Variants of an antibody Fv against a bacterial lipoyl-binding domain

The binder covered an acidic loop of a bacterial lipoyl-binding domain-containing protein, together with parts of the neighbouring strands, a surface where carboxylates lay among leucine, valine and proline side chains. All structures and effects on binding described here were computed, not measured.

Target sequence: MEKITVKIPQMGLTTEEVTLDEWLVSEGDSVSAGDVLANLQADKAIIELEAPIAGTVVELLVPADDEELLEIGAPVAILDC

Starting design: VH: QVQLQESGPGLVKPSETLSLTCTVSGFPVSDMAWHWVRQAPGKGLEWLGVINRKGRTTYNTPFTSRLTISVDTSKNQFSLKLSSVTAADTAVYYCARELNYVIDHWGQGTLVTVSS VL: EIVLTQSPDFQSVTPKEKVTITCRASQSVGYKLHWYQQKPDQSPKLLIKHASLLESGIPSRFSGSGSGTDFTLTINSLEAEDAATYYCQQNRTSPWTFGQGTKLEIK

Structure prediction before any mutation:
Amino acid sequence: MEKITVKIPQMGLTTEEVTLDEWLVSEGDSVSAGDVLANLQADKAIIELEAPIAGTVVELLVPADDEELLEIGAPVAILDC
Amino acid sequence: QVQLQESGPGLVKPSETLSLTCTVSGFPVSDMAWHWVRQAPGKGLEWLGVINRKGRTTYNTPFTSRLTISVDTSKNQFSLKLSSVTAADTAVYYCARELNYVIDHWGQGTLVTVSS
Amino acid sequence: EIVLTQSPDFQSVTPKEKVTITCRASQSVGYKLHWYQQKPDQSPKLLIKHASLLESGIPSRFSGSGSGTDFTLTINSLEAEDAATYYCQQNRTSPWTFGQGTKLEIK
């Protein structure tokens, strides 16, 4: 089993930061590739953070909190695959 | 490139208030969370507290009654006030930036000595 | 409050050798454990975030491992410039806490 770090993906040429508004999974949950882990907000758009592969959610590294900005590439979760 | 610089009096008398300012260059103070950390001479690092971009503060338990962290967006600065100081508060004081929930950049530090 | 205990407190090391520093947490911090380097008379510098993620600009001879309560910082081929004090730090819970530090000296 291998640990995979989920990071905020590049979402366009001009997007530099997002907020993580809501986690849709909890630690211990099983997910499939493409499952939505969280809702992100970039400017006025909601963007879905998807699981890159199937696995178990080991840890949510950051809270769901629209008060803090996250940069592209920020680590946000760990999956056990 | 972000730069942080601490400033304030290097000598403070016992029972008075230690007051420090961190000037932030290259990044808006309003956009991130900002920490104060100190280090007594020859000792390790001690976390004092943080102010987030919404102005909410969290302080380490021993300091909750004496510590105030605040932001001045017009000057791009944040500050620390520590009341009722004693010799135990002698330390190098660092300001620091939190990015993606990790302290990623530190000021140069300023020594504050508490002495009569 | 989570107490972080580092080992050893001090180590005298020879250049090009492998160095291992450990950090043990009094309760689980998951992967919310970070490593800092502080050279003499300098401010701390971030080396490793989230147990194992190397910070940009940090030489690849530095690596981190572990999760939960037991963590390791490794310097694979020590350079003279690595003489410093190393701190682990957790932010799983408030207050944020640091380990007591591990001082490395060259010789």
């Amino acid at each position: 089993m291998e640990k995979i770090t989920v990071k905020i993906p590049q979402m366009g040429l001009t997007t530099e930061e997002v907020t993580l508004d809501e986690w849709l999974v909890s630690e211990g949950d099983s997910v499939s590739a493409g499952d939505v882990l969280a809702n992100l907000q970039a400017d006025k758009a909601i963007i879905e953070l998807e699981a890159p592969i199937a696995g178990t959610v080991v840890e949510l590294l950051v809270p769901a909190d629209d008060e803090e900005l996250l940069e592209i590439g920020a680590p946000v979760a760990i999956l056990d695959c | 490139q972000v730069q942080l610089q601490e400033s304030g009096p290097g000598l403070v008398k016992p029972s008075e208030t230690l007051s420090l300012t961190c000037t932030v260059s290259g990044f808006p103070v309003s956009d991130m969370a900002w920490h104060w950390v100190r280090q007594a001479p020859g000792k390790g690092l001690e976390w004092l507290g943080v102010i987030n971009r919404k102005g909410r503060t969290t302080y380490n338990t021993p300091f909750t009654s004496r510590l105030t962290i605040s932001v001045d967006t017009s000057k791009n600065q944040f500050s620390l006030k520590l009341s009722s100081v004693t010799a135990a508060d002698t330390a190098v004081y660092y300001c620091a930036r939190e990015l993606n929930y990790v302290i990623d950049h530190w000021g140069q530090g300023t020594l504050v000595t508490v002495s009569s | 409050e989570i107490v972080l205990t580092q080992s050893p407190d001090f180590q005298s090391v020879t250049p090009k050798e492998k160095v291992t520093i450990t950090c043990r947490a009094s309760q689980s911090v998951g992967y919310k454990l970070h490593w800092y380097q502080q050279k003499p008379d300098q401010s701390p510098k971030l080396l490793i975030k989230h147990a194992s993620l190397l910070e940009s600009g940090i030489p690849s001879r530095f690596s981190g491992s572990g999760s939960g309560t037991d963590f390791t910082l490794t310097i694979n081929s020590l350079e003279a410039e690595d003489a410093a004090t190393y701190y682990c730090q957790q932010n799983r819970t408030s207050p944020w806490t640091f380990g007591q530090g591990t001082k490395l000296e060259i010789k």

Residues were numbered sequentially along each chain, not by an antibody scheme. Initially, the heavy chain faced mainly target Asp66 to Glu71, while the light chain lay over target Lys3, Glu59, Leu61 and Pro75. Each variant was built on, and compared with, the best design so far.

Heavy-chain R53H replaced a CDR-H2 arginine that hydrogen-bonded to the backbone of target Asp66 and Glu67 and lay against Glu67, Glu68 and Leu69. The variant was predicted to bind more loosely than the start. Histidine hydrogen-bonded to target Glu68 but lacked the backbone bonds, and heavy-chain Asn52 and Arg56 lost their polar links to target Glu67. Arginine's reach probably helped organize this network.

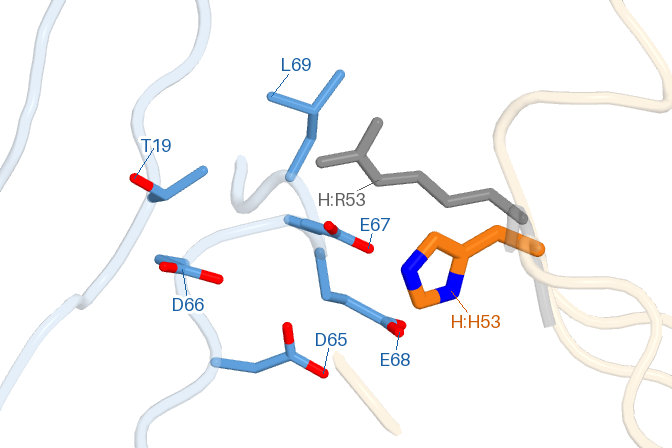
Heavy-chain R53H is shown near target Asp66 to Leu69, with the old side chain gray, the new one orange and target residues blue. Here and below, any dashes link polar atoms that lie close in one sampled model; the text counts only contacts that most of the models share.

Heavy-chain D31R in CDR-H1 was combined with light-chain N91R in CDR-L3; the aspartate had grazed target Leu69, and the asparagine had no stable partner. This variant outperformed the start in predicted binding, and both mutations were kept. Heavy-chain Arg31 formed a salt bridge with target Glu17, and light-chain Arg91 with target Glu68. Added positive charge plausibly suited the acidic surface, although neither mutation could be credited alone.

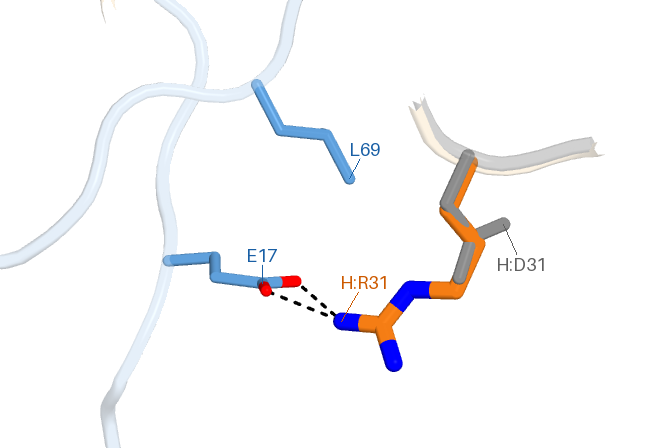
Heavy-chain D31R is shown with target Glu17 and Leu69.

Heavy-chain Y101T removed a CDR-H3 tyrosine that rested on target Val62, Pro63, Glu68 and Leu70 and hydrogen-bonded to Asp65. Modelled binding was weaker. Threonine retained target Val62 and Glu68 but seemed too short to reach the other partners.

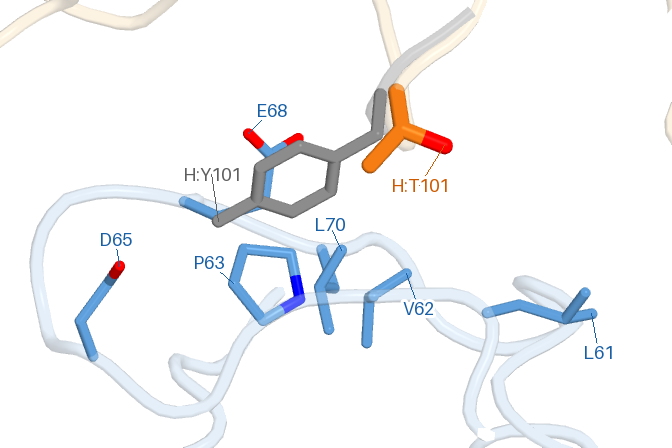
Heavy-chain Y101T is shown with target Val62, Pro63, Asp65, Glu68 and Leu70.

Light-chain S52D changed a CDR-L2 serine that made no lasting target contact. The computed hold tightened, and the mutation was carried forward. Aspartate formed a salt bridge with target Lys3, though the benefit may have reflected a side chain larger than serine rather than charge itself.

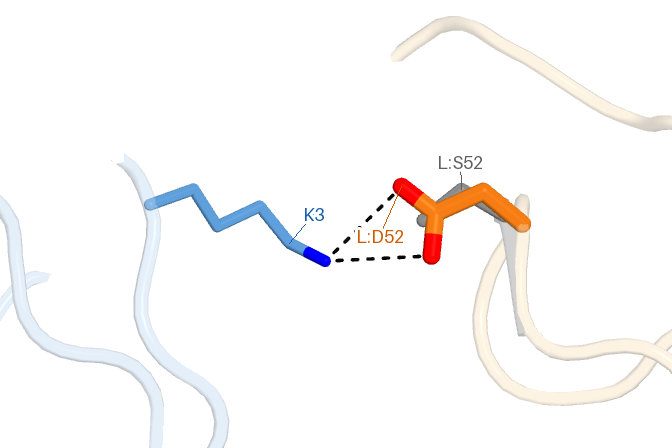
Light-chain S52D is shown with target Lys3.

Heavy-chain E98G removed a CDR-H3 glutamate that pressed against the similarly charged target Glu68. The predicted effect was favorable, and the mutation was retained. Glycine hardly reached that residue, while heavy-chain Arg53 gained a salt bridge with target Asp66 and a backbone-to-backbone hydrogen bond with target Glu67. Relief of repulsion and crowding probably let the neighbouring loops settle.

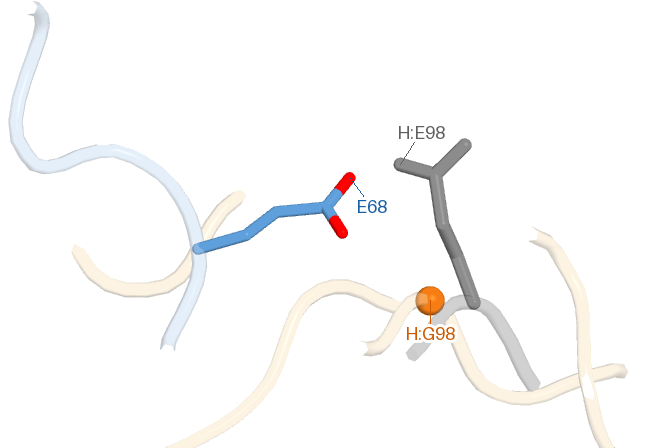
Heavy-chain E98G is shown with target Glu68.

Heavy-chain M32R replaced a CDR-H1 methionine lying against target Leu69. Predicted binding was indistinguishable from the best design so far, and methionine stayed. Arginine paired with target Glu17, a gain perhaps offset by losing the nonpolar contact and the backbone bond between heavy-chain Arg53 and target Glu67.

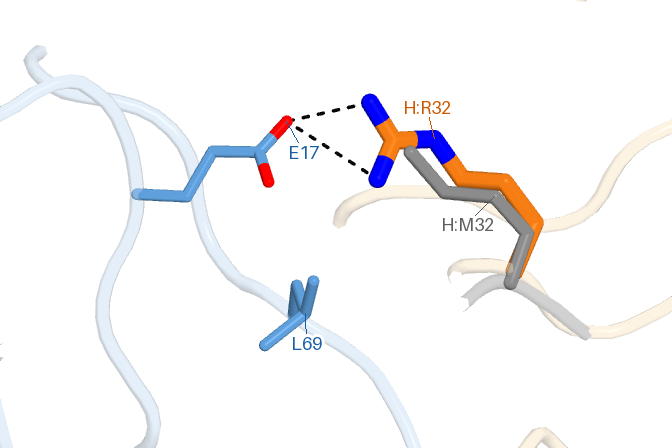
Heavy-chain M32R is shown with target Glu17 and Leu69.

Light-chain D52N neutralized the aspartate paired with target Lys3. The variant matched the best design so far in modelled binding and was not adopted. Asparagine had no persistent partner, suggesting that the salt bridge was dispensable and leaving the earlier gain over serine unexplained by contacts.

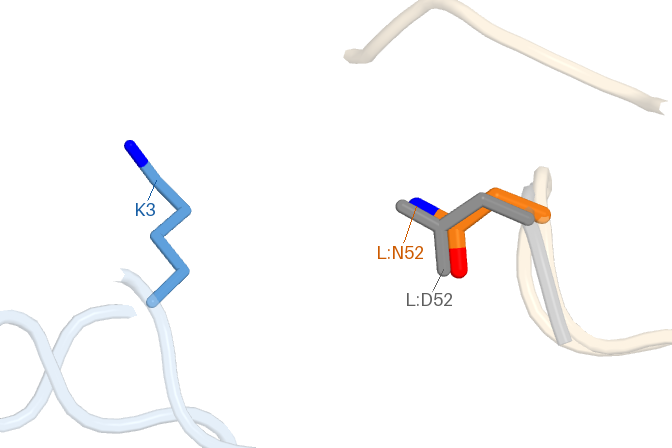
Light-chain D52N is shown with target Lys3.

Heavy-chain G98M placed a long, uncharged side chain where glycine had only skimmed target Glu68. Binding was computed to weaken. Methionine contacted that glutamate, but heavy-chain Ala33 no longer did, and heavy-chain Lys54 lost its bond to the backbone of target Asp65. Bulk here therefore appeared unfavorable even without negative charge.

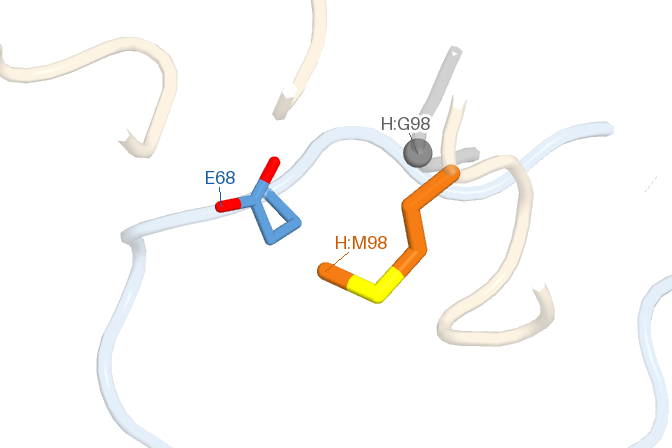
Heavy-chain G98M is shown with target Glu68.

Light-chain D52Y and R91K together altered residues that formed salt bridges with target Lys3 and Glu68, respectively. The predicted hold was neither tighter nor looser, and neither mutation was kept. Lysine preserved the bridge to target Glu68, while tyrosine lay against target Lys3 and Ile78 and hydrogen-bonded to Thr5. Both seemed adequate substitutes, although opposing effects could have cancelled.

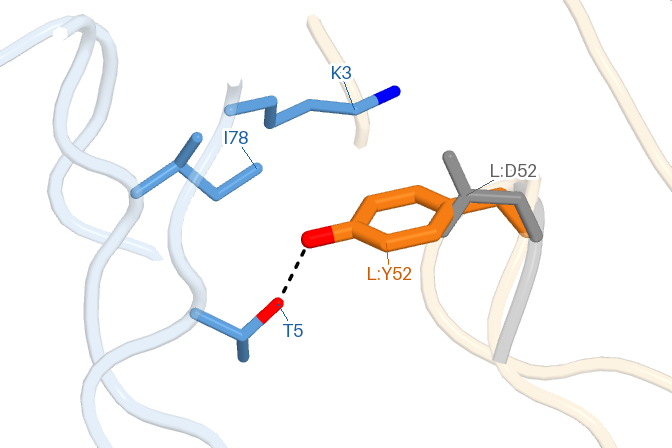
Light-chain D52Y is shown with target Lys3, Thr5 and Ile78.

Heavy-chain Y101F removed the hydroxyl from the tyrosine that hydrogen-bonded to target Asp65 and the backbone of Glu67 and Glu68. The expected effect on binding was negative. Phenylalanine preserved the ring contacts but lost the hydrogen bonds, suggesting that filling the space was insufficient without a polar anchor.

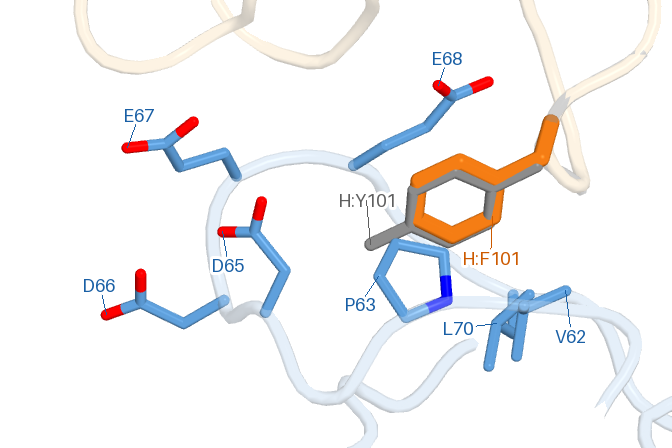
Heavy-chain Y101F is shown with target Pro63, Asp65, Glu67 and Glu68.

Heavy-chain Y101V put a branched, nonpolar residue in place of the same tyrosine, seated among target Val62, Pro63, Glu68 and Leu70. Looser binding was predicted. Valine missed target Pro63, Asp65 and Leu70, so hydrophobicity apparently could not replace the ring's reach and its hydroxyl.

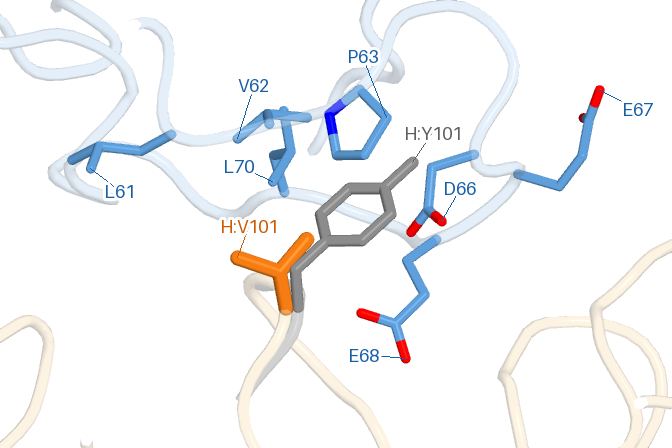
Heavy-chain Y101V is shown with target Val62, Pro63, Glu68 and Leu70.

Light-chain K49R changed a framework lysine with no regular target partner. The variant equalled the best design so far in computed binding and was set aside. Arginine reached target Pro75, a contact that apparently added little.

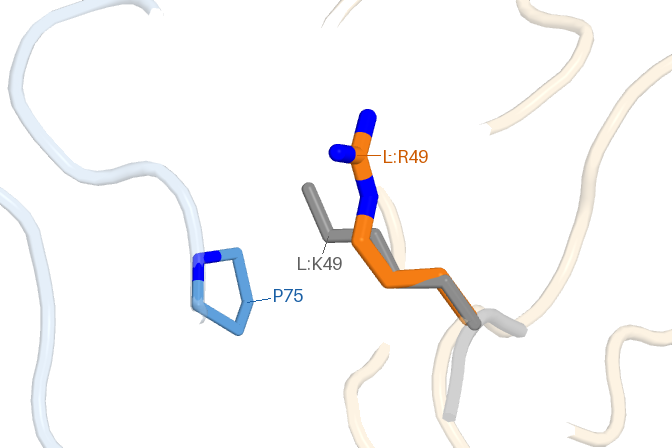
Light-chain K49R is shown with target Pro75.

Heavy-chain N100P replaced a CDR-H3 asparagine that shared a backbone hydrogen bond with target Leu69, hydrogen-bonded to Glu71 and touched Leu70 and Ala74. Modelled binding was far weaker. Proline met target Glu68 and Leu70 but made none of those bonds, and contacts in CDR-H1 and CDR-H2 also disappeared. Its rigid ring and missing amide hydrogen probably disrupted pairing with the target loop.

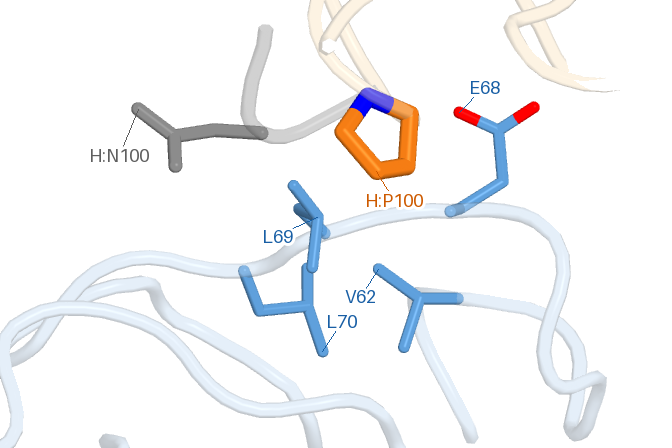
Heavy-chain N100P is shown near target Glu68, Leu69 and Leu70, with the old binder laid onto the new pose.

Heavy-chain K54D reversed the charge of a CDR-H2 lysine that bonded to the backbone of target Asp65 and touched Asp66. The computed hold was essentially unchanged, and lysine stayed. Aspartate made no consistent contact, suggesting that this position contributed little despite the acidic residues nearby.

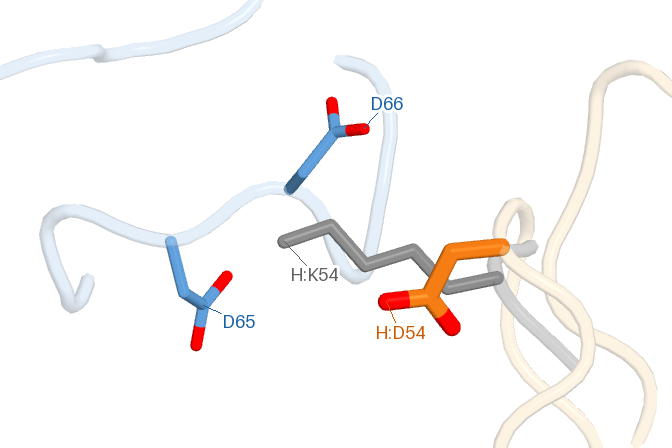
Heavy-chain K54D is shown with target Asp65 and Asp66.

Heavy-chain L99I altered a CDR-H3 leucine that leaned on target Leu69 and Glu71 and bonded through its backbone to Glu68. The predicted effect was neutral, and leucine was kept. Isoleucine reproduced these interactions, so the shifted branch point seemed unimportant.

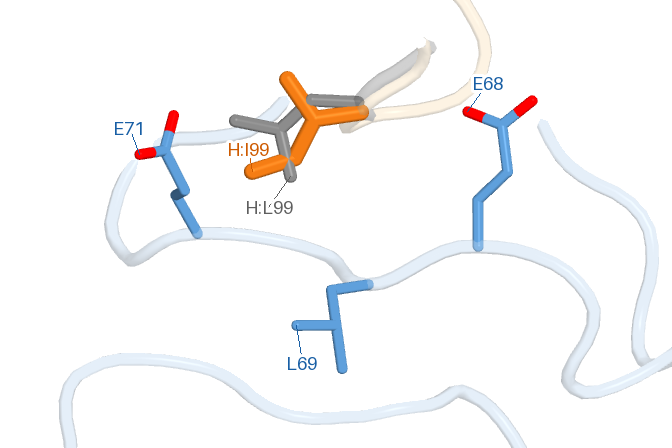
Heavy-chain L99I is shown with target Glu68, Leu69 and Glu71.

Heavy-chain Y101N and light-chain K49F replaced, respectively, the tyrosine spanning target Val62, Pro63, Asp65 and Leu70 and the unengaged framework lysine. The pair was predicted to loosen binding. Phenylalanine touched target Pro75, while asparagine retained only target Val62 and Glu68, and heavy-chain Arg53 lost its links to target Asp66. The other tyrosine substitutions made Y101N the likelier cause, although it was not tested alone.

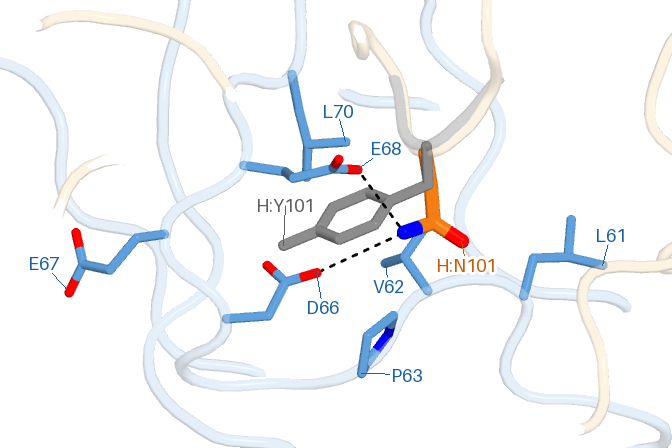
Heavy-chain Y101N is shown with target Val62, Pro63, Glu68 and Leu70.

Heavy-chain R31Y exchanged the arginine paired with target Glu17 for an aromatic residue. The variant was level with the best design so far in predicted binding, and arginine remained. Tyrosine merely brushed target Leu69. The bridge thus seemed dispensable, pointing indirectly to light-chain Arg91 or removal of heavy-chain Asp31 as the source of the earlier gain.

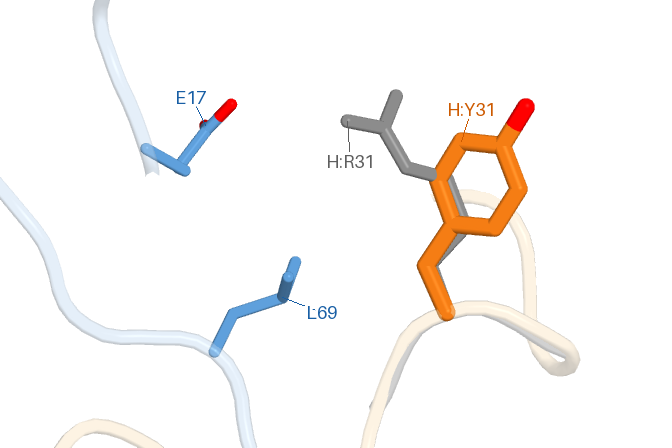
Heavy-chain R31Y is shown with target Glu17 and Leu69.

Heavy-chain V102Y enlarged a CDR-H3 valine in marginal contact with target Glu68. Modelled binding was about as strong as before, and the mutation was not retained. Tyrosine only grazed target Glu68 and Pro75, so its extra bulk probably lay mostly outside the interface.

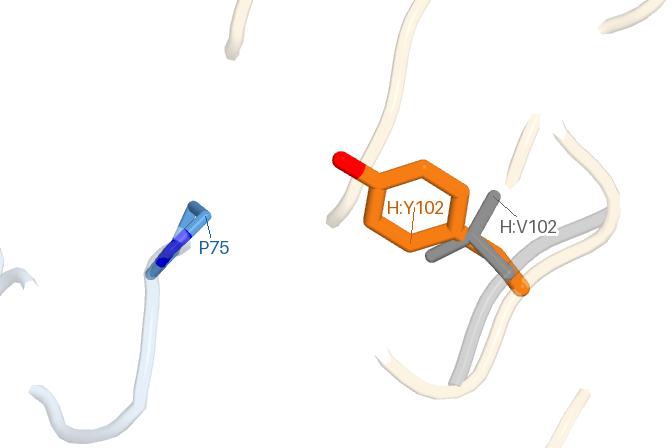
Heavy-chain V102Y is shown with target Pro75.

The best design overall carried heavy-chain D31R and E98G with light-chain S52D and N91R. Its predicted binding was far better than that of the start, and its interface was modelled with confidence.

Final design: VH: QVQLQESGPGLVKPSETLSLTCTVSGFPVSRMAWHWVRQAPGKGLEWLGVINRKGRTTYNTPFTSRLTISVDTSKNQFSLKLSSVTAADTAVYYCARGLNYVIDHWGQGTLVTVSS VL: EIVLTQSPDFQSVTPKEKVTITCRASQSVGYKLHWYQQKPDQSPKLLIKHADLLESGIPSRFSGSGSGTDFTLTINSLEAEDAATYYCQQRRTSPWTFGQGTKLEIK

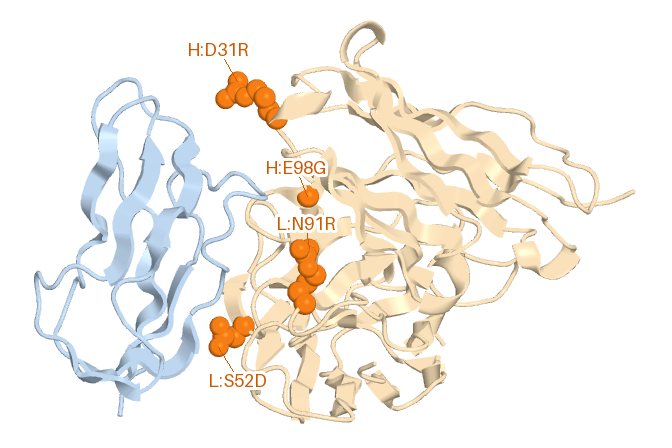
The final complex is shown with the target pale blue, the binder pale orange and side chains differing from the start as orange spheres.

The predictions favored a binder that gripped the target's acidic loop through both its backbone and its side chains. This called for tyrosine at heavy-chain 101, supplying ring and hydroxyl, a far-reaching arginine at heavy-chain 53, and a hydrogen-bonding residue such as asparagine at heavy-chain 100. Near target Glu68, they favored glycine at heavy-chain 98 and probably arginine or lysine at light-chain 91. At light-chain 52, aspartate was preferred to serine, but its charge appeared unnecessary. Heavy-chain 31, 32, 54, 99 and 102 and light-chain 49 tolerated the single mutations tried, and an added salt bridge did not guarantee a gain. The predictions disfavored glutamate or methionine at heavy-chain 98, histidine at heavy-chain 53, every tested replacement of heavy-chain Tyr101 and, most strongly, proline at heavy-chain 100.